The target is a phosphotyrosine protein phosphatase I domain-containing protein.

Target sequence: MNKTTKLPTALFVCVHNAGRSQMAEAFFNRLAKGKANALSAGTAPADAIDPTMVEAMREVGIDISGNKPKALTPDMVGQADVVVTMGCGAEGVCPATFVETEEWGLADPRGKPLPEVRTIRDEIRARVVELLNKVEHGNRSTR

Starting nanobody, numbered sequentially along the chain: QVQLQESGGGLVQPGGSLRLSCAASGTDFRSNKMGWYRQAPGKERELVASIGVFGYTKYAESVEGRFTISRDNVKNTLYLQMNSLKPEDTAMYYCRDETDDSWGQGTQVTVSS

Predicted starting complex, target first:
């Protein structure tokens, strides 16, 4: 019998789960192509995804308009191989966890004009690519 | 069955370097947290370094700055680069698959003049 098998899983956490963590989850799941999985949550979730975030993601071919912000749960943490926090410390309280944790010091896109949101979106995509590369290849050293 | 095979041990002078390898089979390597442990005669087995699924690393205080754990998920191989070796690093070194709780047979590292 196979042992419990799951995909490598990242959990993206911001305060509201209406911008940064939603974009990260969406990029991760799109780019992982079924070889890894992402979840996202907020420490104080908003009622809805910010419309500017929806627009910024549609520009790159990803529709997040149907997603609903949701609260962080212990079950989500239990599924994760890494937790990525995205501003919760500066803007609120970061979750305490035994899971490996990485902080992305990303600007809060709420209330910002679309050009600034695009910059944040593109930085998130680049960091997701780097994170996925670690799963795909490992931490290869040329030296 | 998970199989882990260590290699790269040997005799080296103080200040020297060695690179340990651990070839893994019978498991989905990229999904597993991996670690290196060591056991000197008369001592308990201790964690040397670990590396997570997303590449997050931890090191024993005694080796931090001198040892580097890495993984190649294409070749299903775990590595330990050991620099600035000291006689106190003399031990049997074991590869461990932390997720499946499997161990290799070990490779001996001996640091002496």
């Amino acid at each position: 019998m196979n042992k419990t098998t799951k995909l490598p899983t990242a959990l993206f956490v911001c305060v509201h789960n209406a911008g940064r963590s939603q974009m990260a989850e969406a990029f991760f799941n799109r780019l992982a192509k079924g070889k890894a999985n992402a979840l996202s949550a907020g420490t104080a979730p908003a009622d809805a995804i910010d419309p500017t975030m929806v627009e910024a993601m549609r520009e790159v071919g990803i529709d997040i308009s149907g997603n609903k912000p949701k609260a962080l749960t212990p079950d989500m943490v239990g599924q994760a191989d890494v937790v990525v926090t995205m501003g919760c410390g500066a803007e609120g309280v970061c979750p305490a966890t035994f899971v490996e944790t990485e902080e992305w010091g990303l600007a809060d896109p709420r209330g910002k004009p679309l050009p600034e949101v695009r910059t944040i979106r593109d930085e998130i995509r680049a960091r997701v690519v780097e994170l996925l590369n670690k799963v795909e290849h490992g931490n290869r050293s040329t030296r | 069955q998970v199989q882990l095979q260590e290699s790269g041990g040997g005799l080296v002078q103080p200040g020297g370097s060695l690179r340990l390898s651990c070839a893994a089979s019978g498991t989905d390597f990229r999904s597993n947290k991996m670690g290196w442990y060591r056991q000197a005669p008369g001592k308990e087995r201790e964690l040397v370094a670990s590396i997570g699924v997303f590449g997050y690393t931890k090191y024993a205080e005694s080796v931090e700055g001198r040892f580097t754990i890495s993984r190649d998920n294409v070749k299903n191989t775990l590595y330990l680069q050991m620099n600035s070796l000291k006689p106190e690093d003399t031990a049997m070194y074991y590869c461990r698959d932390e997720t499946d709780d499997s161990w290799g047979q070990g490779t001996q590292v001996t640091v002496s003049s």

Every structure and binding effect described here was computed, and none was measured.

The first mutant combined G52I and G55K in the nanobody's CDR2, and it scored far below the starting design. G52 had only grazed the target's E100, while G55 had made a backbone hydrogen bond to the target's N139. With both glycines replaced, the nanobody could not be placed reliably. Crowding or lost backbone flexibility might be responsible, but neither swap could be blamed individually.

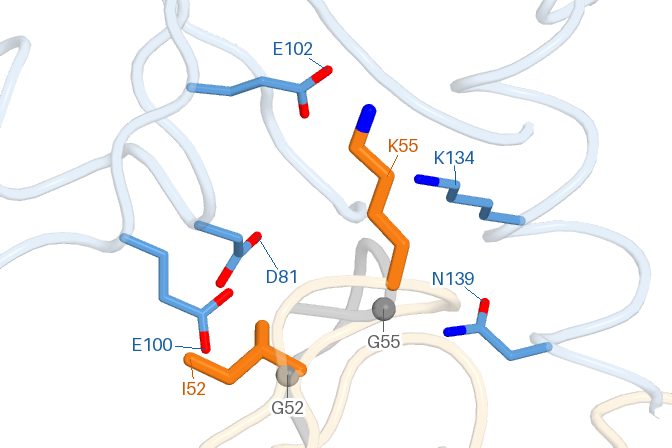
G52I and G55K laid onto the earlier pose near target D81, E100, E102, K134 and N139, with old side chains gray, new ones orange and target residues blue. These views use one predicted model apiece and draw its polar contacts as dashes; the text follows the consensus of the predictions, so the two can differ.

Pairing I51V with G52D, again in CDR2, made the modelled interaction much weaker. I51 had rested against the target's N139, and no trustworthy binding pose emerged after the swaps. An aspartate at 52 would bring negative charge near the target's acidic D81 and E100, a plausible liability, although the shorter side chain at 51 may also have mattered.

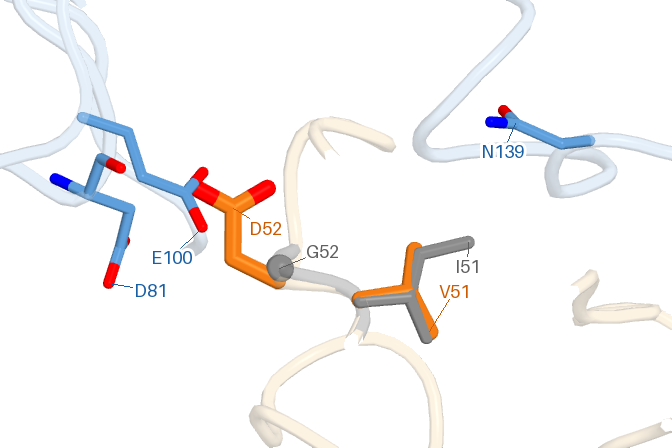
I51V and G52D laid onto the earlier pose, with target D81, E100 and N139.

R30I in CDR1 together with Y56G in CDR2 was predicted to be severely damaging. R30 had brushed the target's P8, K35 and V135, and Y56 had leaned on its E100. The mutant's position on the target was uncertain. Removing an entire aromatic side chain could have cost both packing and loop stability, but that effect was not separated from the loss of the arginine.

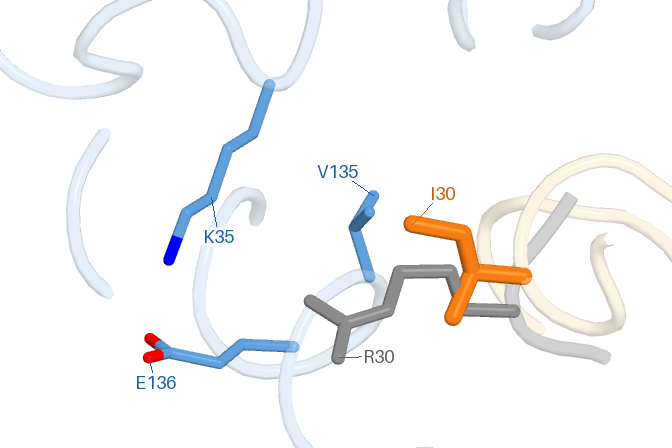
R30I beside target K35, V135 and E136.

G52N on its own scored above the starting design. Where glycine had offered only a glancing contact with the target's E100, asparagine formed a hydrogen bond to the backbone of target D81. A compact, neutral amide can reach such a backbone group without adding charge to an acidic neighborhood. That bond probably explained the gain, which came even though the nanobody's R30 now sat near the target's similarly charged K35. This mutant became the running best.

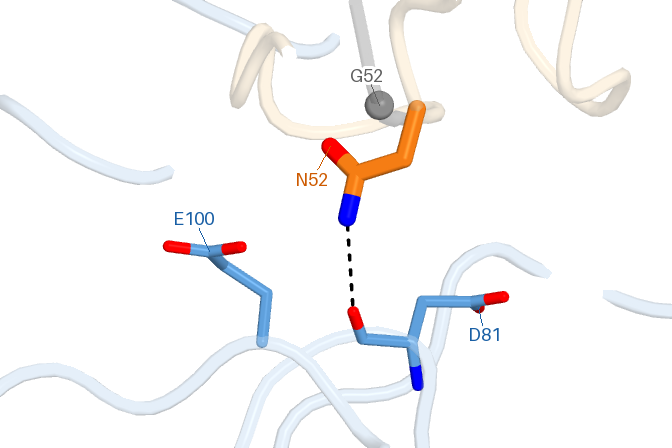
G52N with target D81 and E100.

Adding S31E in CDR1 and F54I in CDR2 was expected to hurt badly. S31 had only skimmed the target's K6 and P8. F54, however, had nestled among target P8, T9, A10, F28, D81, V82, L131 and V135, a largely hydrophobic pocket where strands meet helices. The mutant had no dependable pose. A branched isoleucine might fill that pocket poorly compared with a flat ring, though the new glutamate could have contributed.

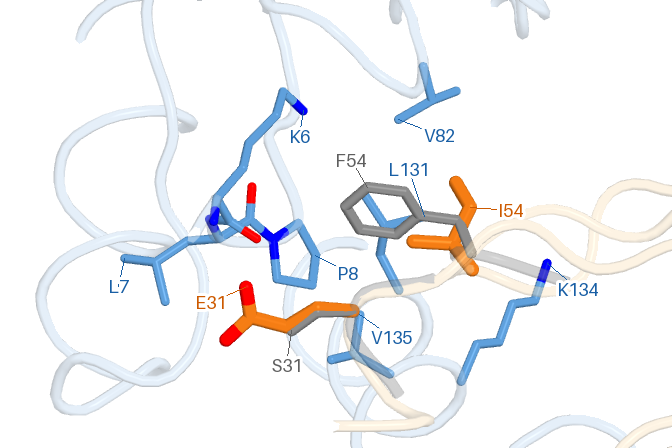
S31E and F54I laid onto the earlier pose, with target K6, L7, P8, V82, L131, K134 and V135.

With F54Y alone, the design fell far below the running best. Tyrosine adds just a hydroxyl to phenylalanine, yet the well-seated ring gave way to a complex that could not be modelled with confidence. The pocket around the target's A10, F28 and L131 probably had too little room for that group, or no partner to repay the cost of burying it.

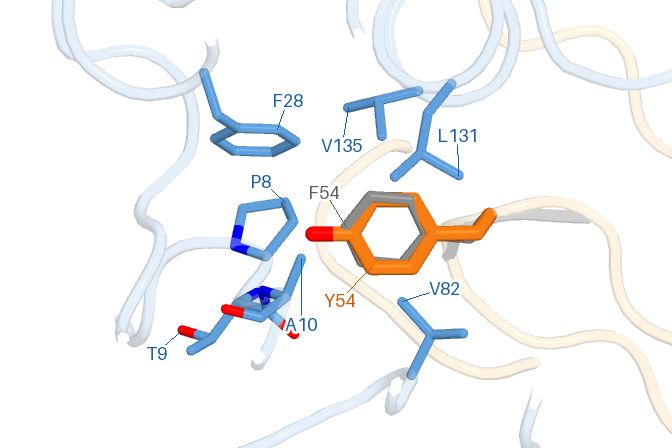
F54Y among target P8, T9, A10, F28, V82, L131 and V135.

The modelled interaction also became much weaker when N52Y accompanied F54Y. These swaps replaced both the amide that bonded to the target's D81 backbone and the phenylalanine in the pocket, and no convincing pose remained. Since F54Y had been enough to do this alone, the mutant said little about tyrosine at 52.

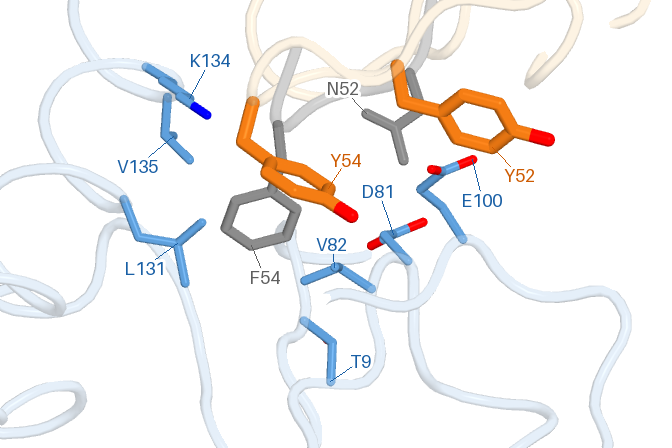
N52Y and F54Y laid onto the earlier pose, with target T9, D81, V82, E100, L131, K134 and V135.

I51A, in CDR2, was predicted to be damaging. In the running best, I51 made only light contact with the target's N139. Alanine made no consistent contact, while the framework's S70 now lay against N139. So small a change at the interface hardly explained the result, and isoleucine may have mattered more for supporting the nanobody's own loop.

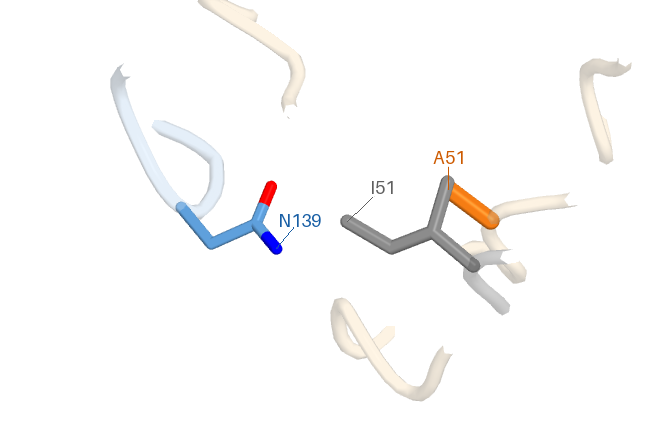
I51A next to target N139.

Two neighboring CDR1 swaps, R30Y and S31T, strengthened the modelled interaction. R30 had formed a salt bridge with the target's E136, but it also held a positive charge close to K35. Tyrosine gave up the bridge, removed the like-charge pairing, settled against target P8, K35 and V135, and hydrogen-bonded to the K35 backbone. T31 met the target's T5, replacing serine's faint contacts with K6 and P8. The ring's fit seemed a likely source of the gain, though the swaps were not tested apart. Both joined N52 in the running best.

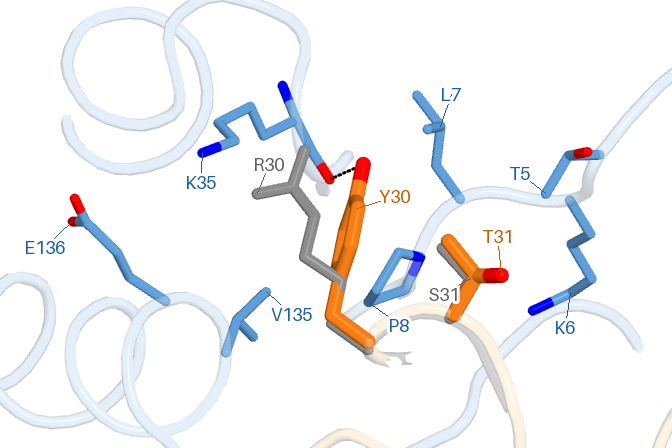
R30Y and S31T with target T5, K6, L7, P8, K35, V135 and E136.

F54S scored far below this updated design. The phenylalanine's extensive contacts, from the target's P8 to its V135, were replaced by no reliable arrangement at all. Small, polar serine would leave most of the hydrophobic pocket empty, which suggested that the pocket needed to be filled as well as kept nonpolar.

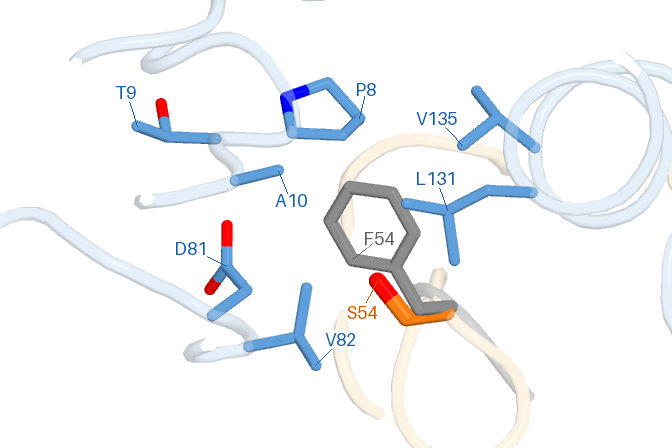
F54S laid onto the earlier pose, with target P8, T9, A10, D81, V82, L131 and V135.

Restoring two original residues through Y30R and N52G was expected to hurt substantially. Arginine still bonded to the target's K35 backbone but lacked the ring's packing against P8, K35 and V135. Glycine lost the bond to target D81 and merely grazed E100. Elsewhere, the nanobody's K58 lost a salt bridge with E100, while T31 gained contact with P8. The combined losses probably outweighed that addition, and keeping a hydrogen bond at 30 did not rescue the design.

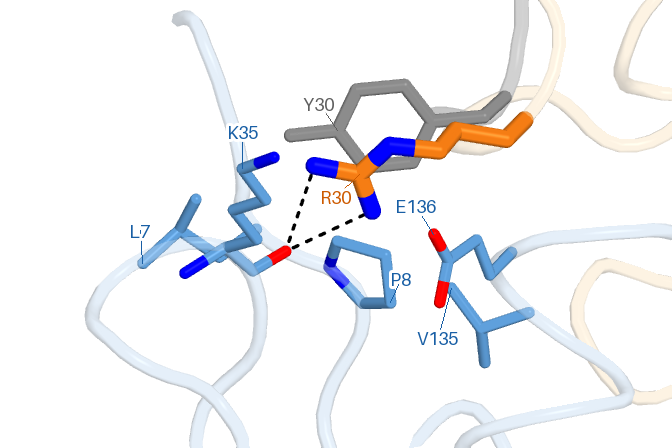
Y30R beside target L7, P8, K35, V135 and E136.

The single swap Y30F left the modelled interaction far weaker. Phenylalanine preserved the contacts with the target's P8, K35 and V135, but the hydrogen bond to the K35 backbone disappeared. This pointed to the tyrosine hydroxyl as an important part of the fit. The same group that was predicted to be so costly at 54 appeared valuable at 30, where it had a partner.

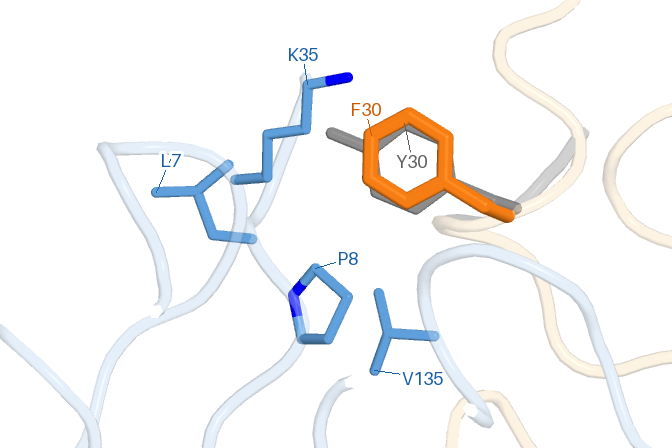
Y30F with target L7, P8, K35 and V135.

Taken by itself, N52G scored below the running best. The hydrogen bond to the target's D81 backbone vanished and glycine kept no stable contact, although T31 again reached the target's P8. This supported the value of asparagine at 52. The drop was smaller than when Y30R came with it, suggesting that losing the tyrosine had added its own cost.

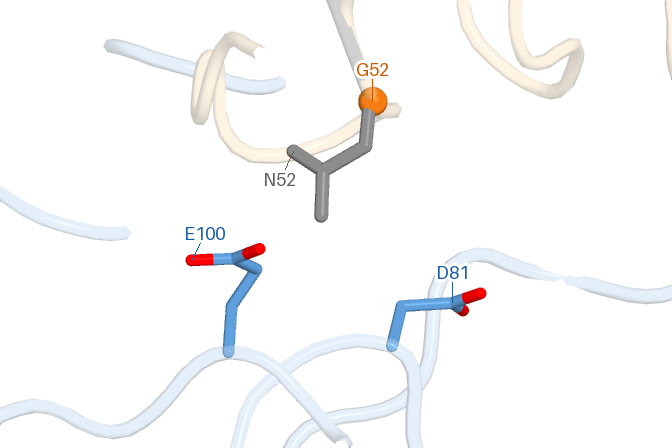
N52G near target D81 and E100.

D28N in CDR1 plus F54M in CDR2 was predicted to be highly damaging. The nanobody's D28 had no regular target contact, and asparagine only brushed the target's T5. Methionine stayed in the pocket against P8, T9, A10, V82 and V135, but lost F28, D81 and L131. The nanobody's Y56 picked up L131, while Y30 lost its bond to the K35 backbone. A flexible hydrophobic chain seemed an incomplete substitute for the ring, though an effect of D28N could not be excluded.

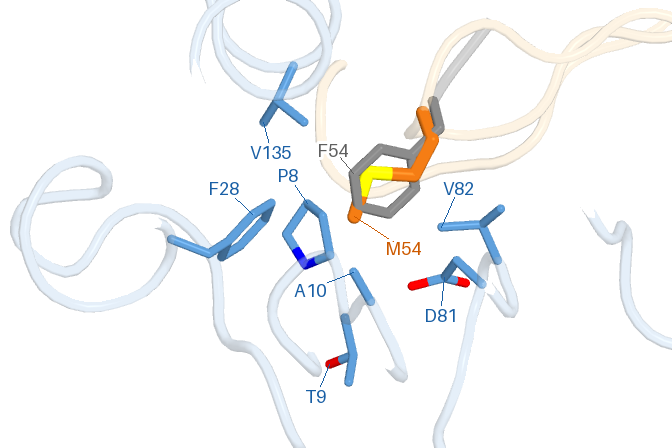
F54M among target P8, T9, A10, F28, D81, V82 and V135.

G55L and Y56F, side by side in CDR2, were predicted to be advantageous. G55 had by now only a marginal contact with the target's N139, whereas leucine lay against K134, G138 and N139, at the end of a helix and the loop following it. F56 gave up tyrosine's hydrogen bond to target E102, kept V82 and E100, and added T101. The nanobody's T31 also gained contact with P8, and V74 with R140. Broader packing may have outweighed the lost bond, but neither swap could take sole credit. Both were kept.

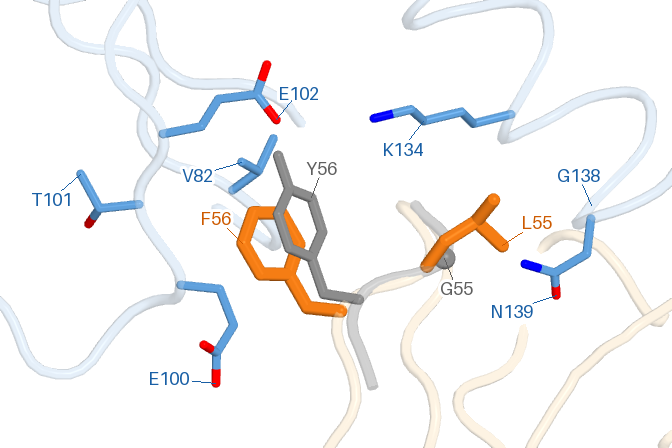
G55L and Y56F with target V82, E100, T101, E102, K134, G138 and N139.

That mutant was the best overall. Carrying R30Y, S31T, G52N, G55L and Y56F, it scored far above the starting nanobody and had a confidently predicted interface.

Final sequence: QVQLQESGGGLVQPGGSLRLSCAASGTDFYTNKMGWYRQAPGKERELVASINVFLFTKYAESVEGRFTISRDNVKNTLYLQMNSLKPEDTAMYYCRDETDDSWGQGTQVTVSS

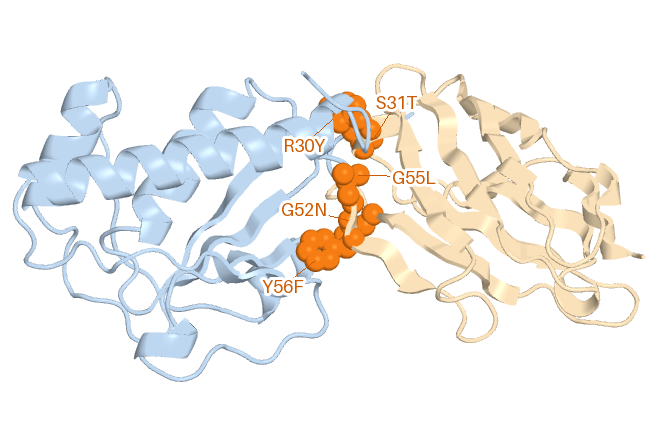
The whole final complex, with the target pale blue, the nanobody pale orange and side chains that differ from the start shown as orange spheres.

For this target, the predictions favor a phenylalanine at binder position 54, filling the pocket that includes target A10, F28, V82, L131 and V135. Around that anchor, they favor tyrosine at 30, whose ring covers P8 and V135 while its hydroxyl apparently bonds to the K35 backbone, and a small neutral amide at 52 to reach the D81 backbone. They also favor leucine at 55 and phenylalanine at 56 as a pair, isoleucine over alanine at 51, and threonine at 31 in the company of Y30.

The modelled interface also draws on residues that were never varied. The binder's V53 sits against target P8 and D81, and its K58 pairs with E100. Framework residues S70 to V74 run along the target's V135 to R140 stretch, supplying backbone hydrogen bonds and a salt bridge from D72 to R140.

The predictions argue most clearly against adding a hydroxyl or a small polar side chain at 54, removing the hydroxyl at 30, or returning 52 to glycine. Isoleucine or methionine at 54, bulky or acidic residues at 52, lysine at 55 and glycine at 56 also appeared only in designs with much weaker predicted binding, but each came with another swap, so those cautions are less certain.